Redesigning an antibody against an R3H domain-containing protein

The target is an R3H domain-containing protein from Gongylonema pulchrum: MHKNAKDRHMLLQLEEHMIKLVKDPERNSQKFPAMSSYNRMLVHRVAAFFGLDHNVDQNGTAVVVNKTSHTRLFWTCL

The starting antibody Fv, its heavy (HC) and light (LC) chains each numbered sequentially: VH: QVQLKQSGPGLVQPGGSLSITCTVSGFSLTSSVIHWVRQSPGKGLEWLGVIFDEGQILYNTPFTSRLSINKDNSKSQVFFKMNSLQSNDTAIYYCARETGYGPGGMAYWGQGTLVTVSA VL: DIQMTQSPVILSVSPGERVSFSCRASQSVFSFLHWYQQRTNGSPRLLIKYANTLESGIPSRFSGSGSGTDFTLSINSVESEDIADYYCQQTLGFPYTFGAGTKLELK

Predicted structure:
Amino acid sequence: MHKNAKDRHMLLQLEEHMIKLVKDPERNSQKFPAMSSYNRMLVHRVAAFFGLDHNVDQNGTAVVVNKTSHTRLFWTCL
Amino acid sequence: QVQLKQSGPGLVQPGGSLSITCTVSGFSLTSSVIHWVRQSPGKGLEWLGVIFDEGQILYNTPFTSRLSINKDNSKSQVFFKMNSLQSNDTAIYYCARETGYGPGGMAYWGQGTLVTVSA
Amino acid sequence: DIQMTQSPVILSVSPGERVSFSCRASQSVFSFLHWYQQRTNGSPRLLIKYANTLESGIPSRFSGSGSGTDFTLSINSVESEDIADYYCQQTLGFPYTFGAGTKLELK
């Protein structure tokens, strides 16, 4: 229960940031803050939904997302 | 009940070493991120470093050469060691756990360890 | 490093008044901004996470707002137990950085 509510809150935050990135023509990437392995998994899942590339940084603690030719807000076909 | 209990000495001579053990209860170190922060009159709250759930360690750049953070998951202990202390290292040292909401700040703090480096 | 600037240094208010604390980041931290209370001889206590989300167990008189570089912590009706130092902190990137704090005093 606690974990499910925390996941929902985190997923909404990530979705909002991804949408802002996708809509912003001035930015092509976003580095998310370093976080636990579990929360990085949530970043990877949301990035995949939007058709963003998603890789970890040198330290393996932060996810960097990048726009691609497949990046879409809705109805993404990858 | 989430708790972080700190040990360690209070008085260190210049050039000496500081060791603090942070013993945690009510949660697992295998799924938690633990930070170290100090507070001094001169610099206020200062982030020192972090150990991640999977064991990755990062230090604030000025401390890289003299700070060591480690943990023992089975003993629920995080270890902080700093060498070559000087008078400006006099501070209260804290261990703190990140919230379960990602990098949403530190929801749980140890009681602090006052470290005085004699002049 | 991302610098966090808090103002004012000291706030003096009467009980029951509304008070606001300012925090400004040297670059956008998006919503990765958190607020702490620290009472005399106490450890920091998380009040607000992600700019505007109240931490469990914190009284509803506390609220947070802002995004990007400008953030505000508010207490809508100050109580005597609110006498403390207040700090903002960013967690967008390492090193994590804190503001220098704002001291709340009651008249």

Every structure here is computed, and so is every verdict on whether a change helps, hurts or preserves binding; nothing is measured.

Step 1 puts tyrosine in place of HC Gly100, which grazes the target's Lys6 and Asn39, and tryptophan in place of LC Phe94, which rests on target Ala34. The pair is predicted to be deleterious. HC Tyr100 makes a backbone hydrogen bond to Asn39, but LC Trp94 finds no steady partner, and losing Ala34 may outweigh the gain. The starting design remains the reference.

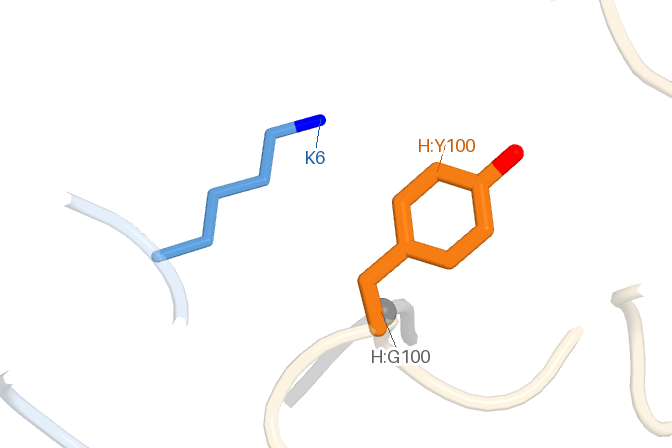
Tyrosine in place of HC Gly100 near Lys6, with the old residue gray, the new one orange and the target blue. The close-ups each come from a single predicted structure, whose polar contacts are dashed; only those that persist from model to model count as bonds in the text.

Step 2 tries proline in place of HC Asp53, which lies against target Ser36 and hydrogen-bonds to Ser37, and tryptophan in place of HC Leu58, which skims Asn59 and Thr61. Predicted binding is greatly reduced, and no reliable binding geometry emerges. Proline cannot supply aspartate's hydrogen bonds, a plausible cause, though tryptophan's bulk may also matter.

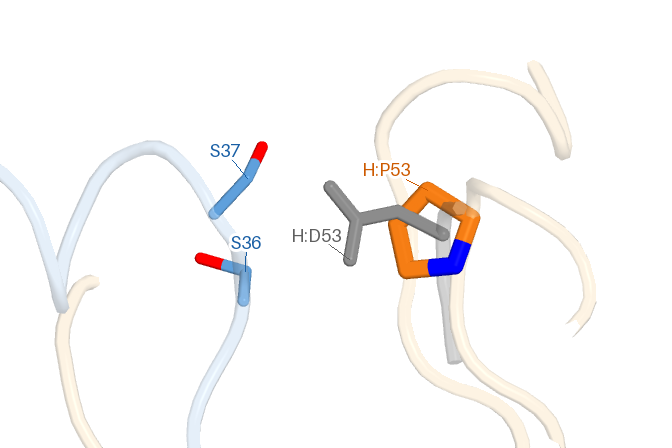
Proline in place of HC Asp53, overlaid on the reference pose by target Ser36 and Ser37.

Step 3 brings threonine in place of HC Val33, leucine in place of HC Phe52, histidine in place of HC Tyr101 and lysine in place of HC Pro103. The originals cover, respectively, target Ser36; Ala34, Met35 and Thr61; Lys6 and His9; and Pro33 and Met35. The variant is predicted to bind far more weakly and cannot be placed with confidence. Disturbing so much nonpolar packing at once probably explains it.

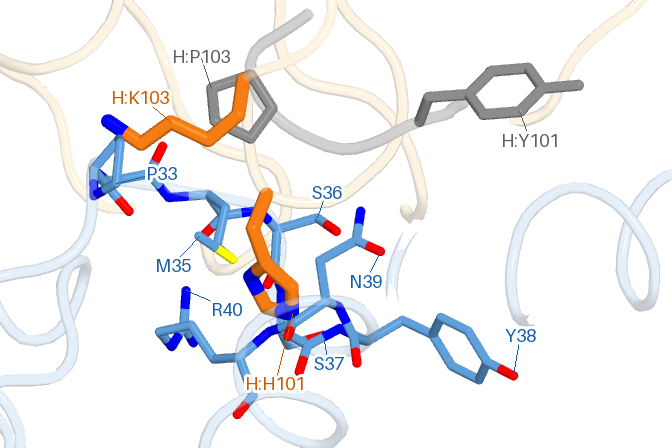
Histidine in place of HC Tyr101 and lysine in place of HC Pro103, overlaid on the reference pose along target Pro33 to Arg40.

Step 4 has asparagine in place of HC Phe52 and tyrosine in place of HC Pro103, both of which touch target Met35. It adds glutamine in place of HC Gly102, close to Met10 and Asn39, and tyrosine in place of LC Phe30, against His17 and Gln30. The set is predicted to destabilize the complex severely, leaving its arrangement uncertain. Exchanging glycine and proline could reshape the third HC loop, but no single cause is isolated.

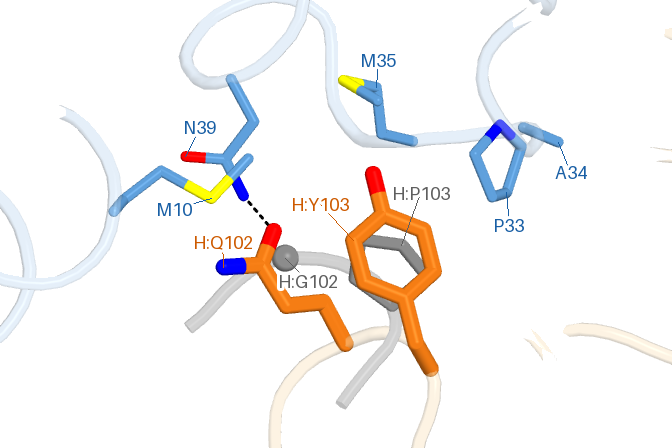
Tyrosine in place of HC Pro103 and glutamine in place of HC Gly102, with target Met10, Pro33, Met35 and Asn39.

Step 5 places methionine at both LC Phe32, which sits on target His17 and Pro33, and LC Leu92, which brushes Lys31 and Pro33. Predicted binding is reduced. The antibody docks differently, with LC Met32 on His44, Arg45 and Ala48, and LC Met92 on Arg45. The flat ring may help fix the original orientation in a way a flexible chain cannot.

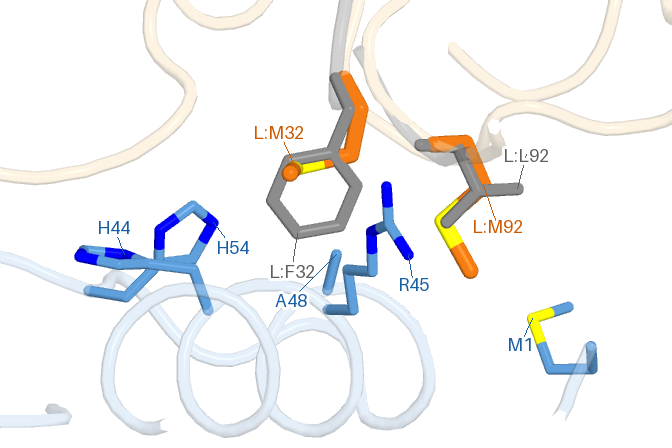
Methionines in place of LC Phe32 and LC Leu92 near target His44, Arg45 and Ala48, with the reference overlaid on the variant's pose.

Step 6 puts leucine in place of both HC Gln56, which hydrogen-bonds to the backbone of target Gly60 and touches Thr61, and LC Phe30, on His17 and Gln30. This is predicted to be strongly deleterious, with no dependable model of the complex. A polar bond and an aromatic surface go together, so either could be responsible.

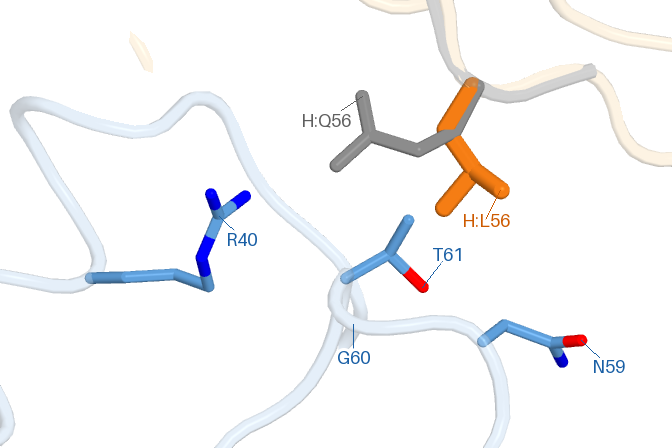
Leucine in place of HC Gln56, overlaid on the reference pose by target Asn59, Gly60 and Thr61.

Step 7 introduces aspartate in place of HC Gly100, near target Lys6 and Asn39, and glutamate in place of HC Tyr101, against Lys6 and His9. The design is predicted to bind more tightly and becomes the reference. HC Asp100 forms a salt bridge with Lys6 and a backbone hydrogen bond to Asn39, while HC Glu101 keeps the old packing and adds a hydrogen bond to His9. Acids seem to suit this basic face of the helix, even though LC Ser31 lets go of Gln13 and LC Tyr50 of His9.

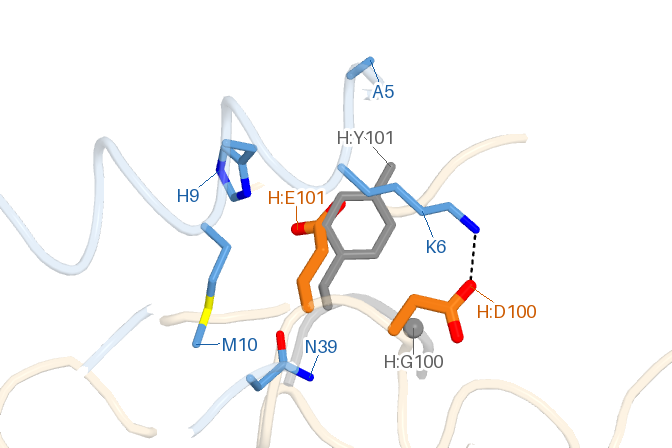
Aspartate in place of HC Gly100 and glutamate in place of HC Tyr101, with target Lys6, His9 and Asn39.

Step 8 returns HC Asp100 and HC Glu101, the partners of target Lys6 and His9, to glycine and tyrosine. It also has alanine in place of HC Pro103, on Pro33 and Met35, and glycine in place of LC Phe30, now only loosely near His17, Arg27 and Gln30. Predicted binding falls sharply, and the docking is unresolved. The starting design docks with the restored residues, which points to the lost proline or phenylalanine.

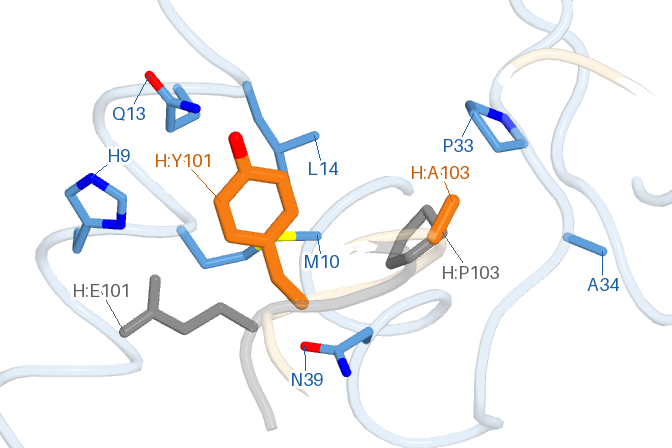
Tyrosine in place of HC Glu101 and alanine in place of HC Pro103, overlaid on the reference pose near target His9, Met10 and Pro33.

Step 9 uses alanine in place of LC Ser31, currently hydrogen-bonded to target His17, and asparagine in place of LC Thr91, just within reach of Pro33. The substitutions are predicted to be beneficial and enter the reference. LC Ala31 only grazes His17, but LC Asn91 settles on Pro33, LC Phe30 on Arg27, and LC Phe32 on the target's own Phe32. Closer LC packing apparently offsets the lost hydrogen bonds, which include those from HC Gln56 to Gly60 and HC Asp100 to Asn39.

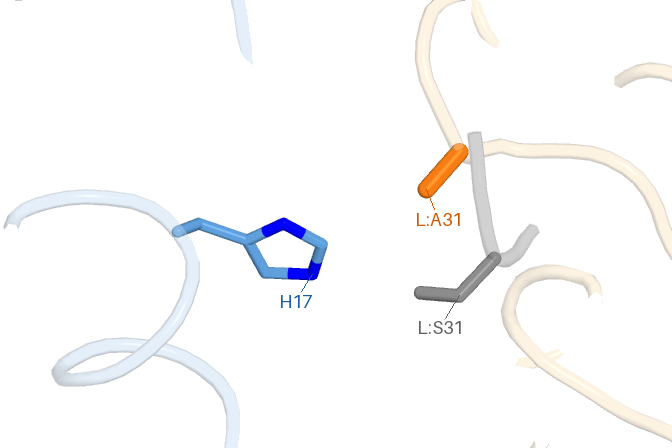
Alanine in place of LC Ser31 beside target His17.

Step 10 tests tyrosine in place of LC Phe30, on target Arg27 and Gln30, and valine in place of LC Tyr50, on Gln13. Much weaker binding is predicted. LC Tyr30 ends up on Phe49, outside the previous site, LC Val50 holds no lasting contact, and HC Glu101 no longer packs against His9. Valine may be too short to reach the helix, though the added hydroxyl could also contribute.

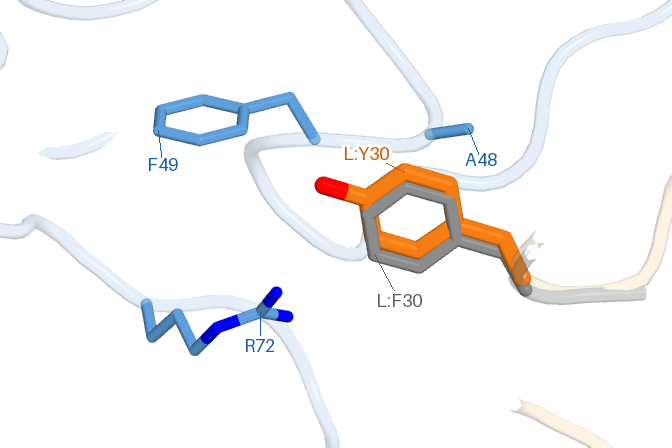
Tyrosine in place of LC Phe30 near target Ala48, Phe49 and Arg72, with the reference overlaid on the variant's pose.

Step 11 combines isoleucine in place of HC Phe52, serine in place of HC Asp53, tyrosine in place of HC Pro103 and aspartate in place of LC Asn91. Between them, the originals grip target Pro33 through Ser37, plus Thr61. The result is predicted to be highly destabilizing, and no convincing complex forms. That stretch probably anchors the antibody, and several of its partners change at once.

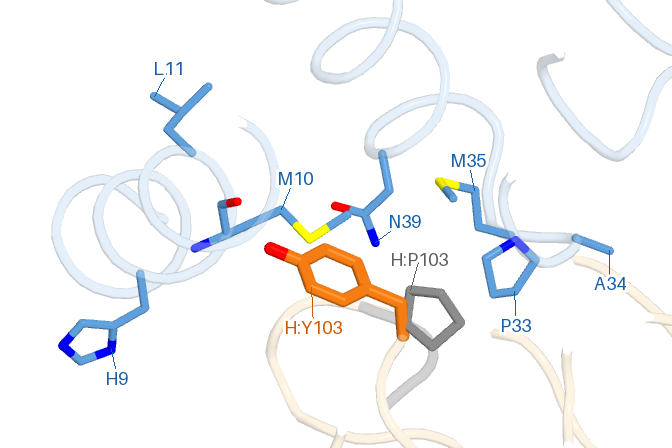
Tyrosine in place of HC Pro103, overlaid on the reference pose near target Met10, Pro33 and Met35.

Step 12 has serine in place of HC Leu58, against target Asn59, and tyrosine in place of HC Asp100, salt-bridged to Lys6. Alongside come phenylalanine in place of LC Leu92 and serine in place of LC Gly93, both marginal neighbors of Lys31. Predicted binding is improved, making this the reference. HC Ser58 hydrogen-bonds to Asn59, HC Tyr100 lies along Lys6 with a backbone hydrogen bond to Asn39, and LC Phe92 rests on Lys31. LC Ser93 stays peripheral, and LC Asn91 loosens from Pro33.

Aromatic rings can cover a lysine's hydrocarbon stem, which may compensate for the salt bridge. Tyrosine's presence here also shifts suspicion in step 1 toward LC Trp94.

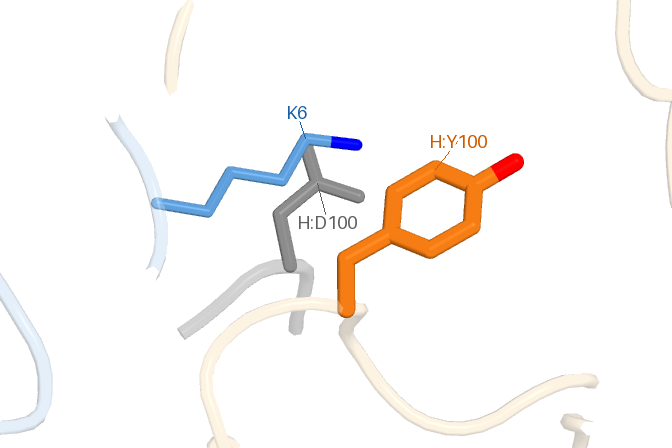
Tyrosine in place of HC Asp100 beside target Lys6.

Step 13 puts threonine in place of HC Gly102, near target Met10 and Asn39, and phenylalanine in place of LC Tyr50, on Gln13. The variant is predicted to bind more weakly. HC Thr102 has no stable contact, and LC Phe50 moves to His9. HC Tyr100 gains Asp7 and Tyr38, but HC Pro103 trades Pro33 for Met10, and LC Phe92 leaves Lys31. A branched side chain replacing glycine may distort the loop.

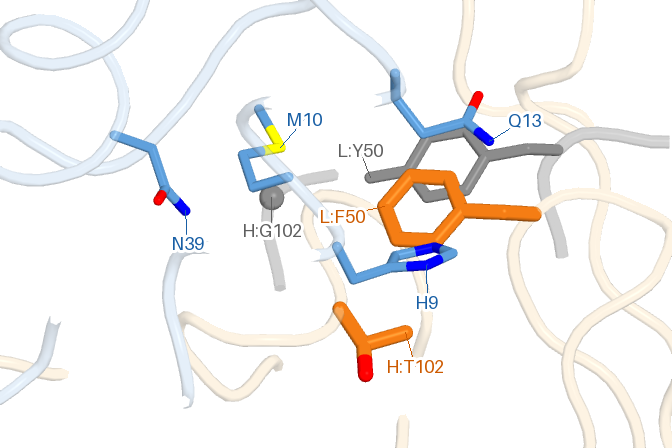
Threonine in place of HC Gly102 and phenylalanine in place of LC Tyr50, with target His9, Met10, Gln13 and Asn39.

Step 14 tries arginine in place of LC Thr53 and glycine in place of LC Ser93, which lightly touch target His9 and Lys31, respectively. The pair is predicted to be markedly deleterious. The antibody shifts, leaving these positions faintly touching Asn55 and Arg45. Earlier references tolerate the glycine, so a long positive side chain facing a basic helix is the likelier problem.

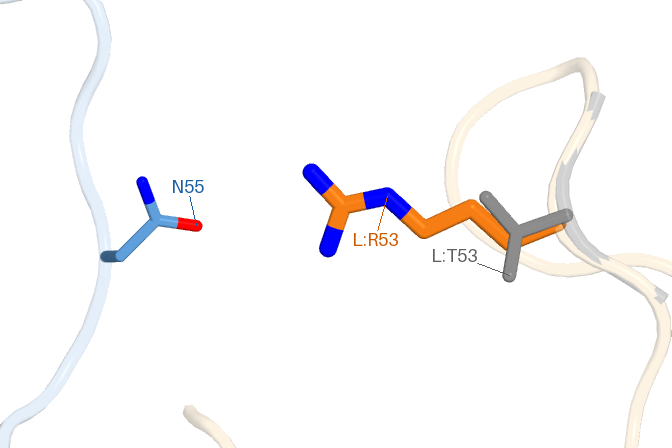
Arginine in place of LC Thr53 near target Asn55, with the reference overlaid on the variant's pose.

Step 15 brings tyrosine in place of LC Ala31, at the edge of target His17, and leucine in place of LC Phe94, on Ala34. This is predicted to destabilize the complex. LC Tyr31 does pack against His17, but LC Leu94 loses Ala34 and LC Phe92 loses Lys31. With tryptophan also missing Ala34 in step 1, position 94 seems to favor phenylalanine's particular shape.

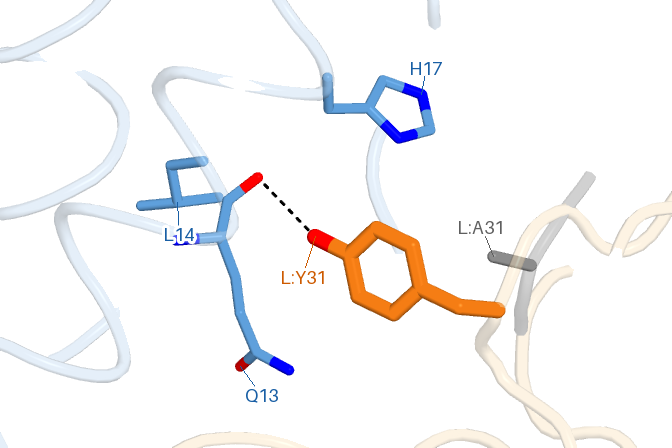
Tyrosine in place of LC Ala31, with target Gln13, Leu14 and His17.

Step 16 sets histidine in place of HC Val33, on target Ser36, and asparagine in place of HC Ile57, barely reaching Asn59. It also restores aspartate in place of HC Tyr100 and leucine in place of LC Phe92, the rings on Lys6 and Lys31. Predicted binding drops steeply. HC His33 takes over Met35 from HC Phe52, HC Asn57 is disengaged, and the restored residues make only glancing contact. HC Glu54 no longer packs on Ser37, and HC Ser58 loses its bond to Asn59. Histidine may crowd the second HC loop.

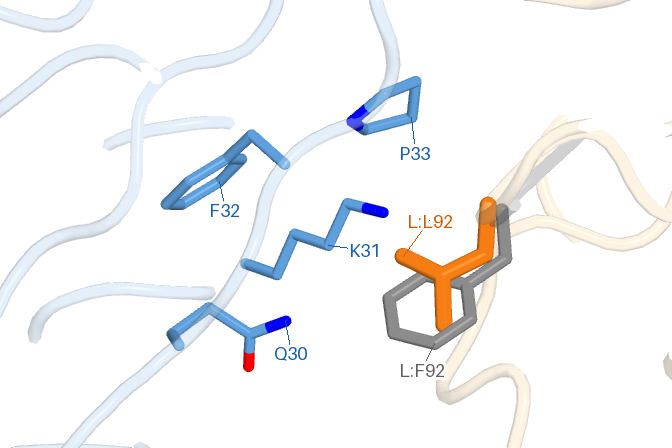
Leucine in place of LC Phe92, with target Gln30, Lys31, Phe32 and Pro33.

Step 17 puts lysine in place of HC Asp53, the partner of target Ser36 and Ser37, and glycine in place of LC Phe32, which spans target His17, Phe32 and Pro33. The variant is predicted to bind far more weakly, with no trustworthy placement. Reversing a charge near Arg40 and removing a well-packed ring could each be costly.

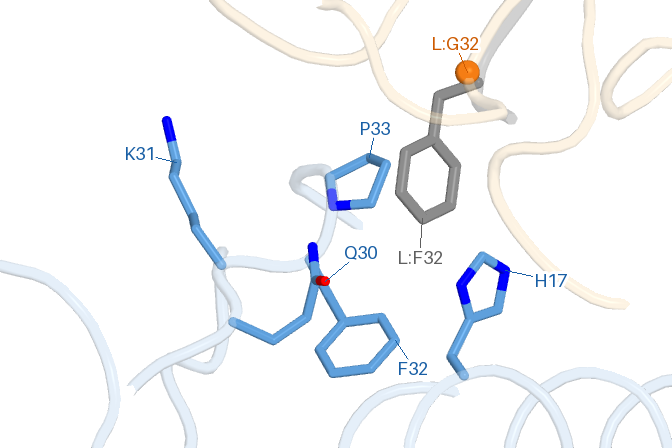
Glycine in place of LC Phe32, overlaid on the reference pose by target His17, Phe32 and Pro33.

The best design is the reference from step 12, with a confidently modelled interface and predicted binding much improved over the start: VH: QVQLKQSGPGLVQPGGSLSITCTVSGFSLTSSVIHWVRQSPGKGLEWLGVIFDEGQISYNTPFTSRLSINKDNSKSQVFFKMNSLQSNDTAIYYCARETYEGPGGMAYWGQGTLVTVSA VL: DIQMTQSPVILSVSPGERVSFSCRASQSVFAFLHWYQQRTNGSPRLLIKYANTLESGIPSRFSGSGSGTDFTLSINSVESEDIADYYCQQNFSFPYTFGAGTKLELK

It carries HC Ser58, Tyr100 and Glu101, and LC Ala31, Asn91, Phe92 and Ser93.

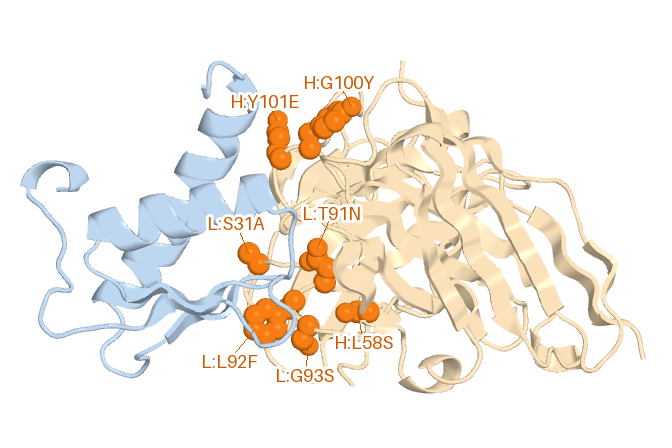
The final complex, with the target pale blue, the antibody pale orange and side chains that differ from the start as orange spheres.

The predictions favor a binder that covers the target's Pro33 to Ser37 stretch with fitted nonpolar side chains: HC Val33, Phe52 and Pro103, and LC Phe32 and Phe94. Beside these they favor acids, with HC Asp53 hydrogen-bonding to target Ser37 and HC Glu54 pairing with Arg40. On the target's first helix, HC Glu101 suits His9, LC Tyr50 meets Gln13, and Lys6 accepts aspartate or tyrosine at HC position 100. At the rim, LC Phe30 and Phe92 lie against target Arg27 and Lys31, while a small polar residue at HC position 58 suits Asn59.

The predictions disfavor new positive charges, trimming the aromatic rings, replacing HC Gly102 or Pro103, and added bulk at HC position 33. Because every step combines substitutions, these preferences are inferences from groups of changes.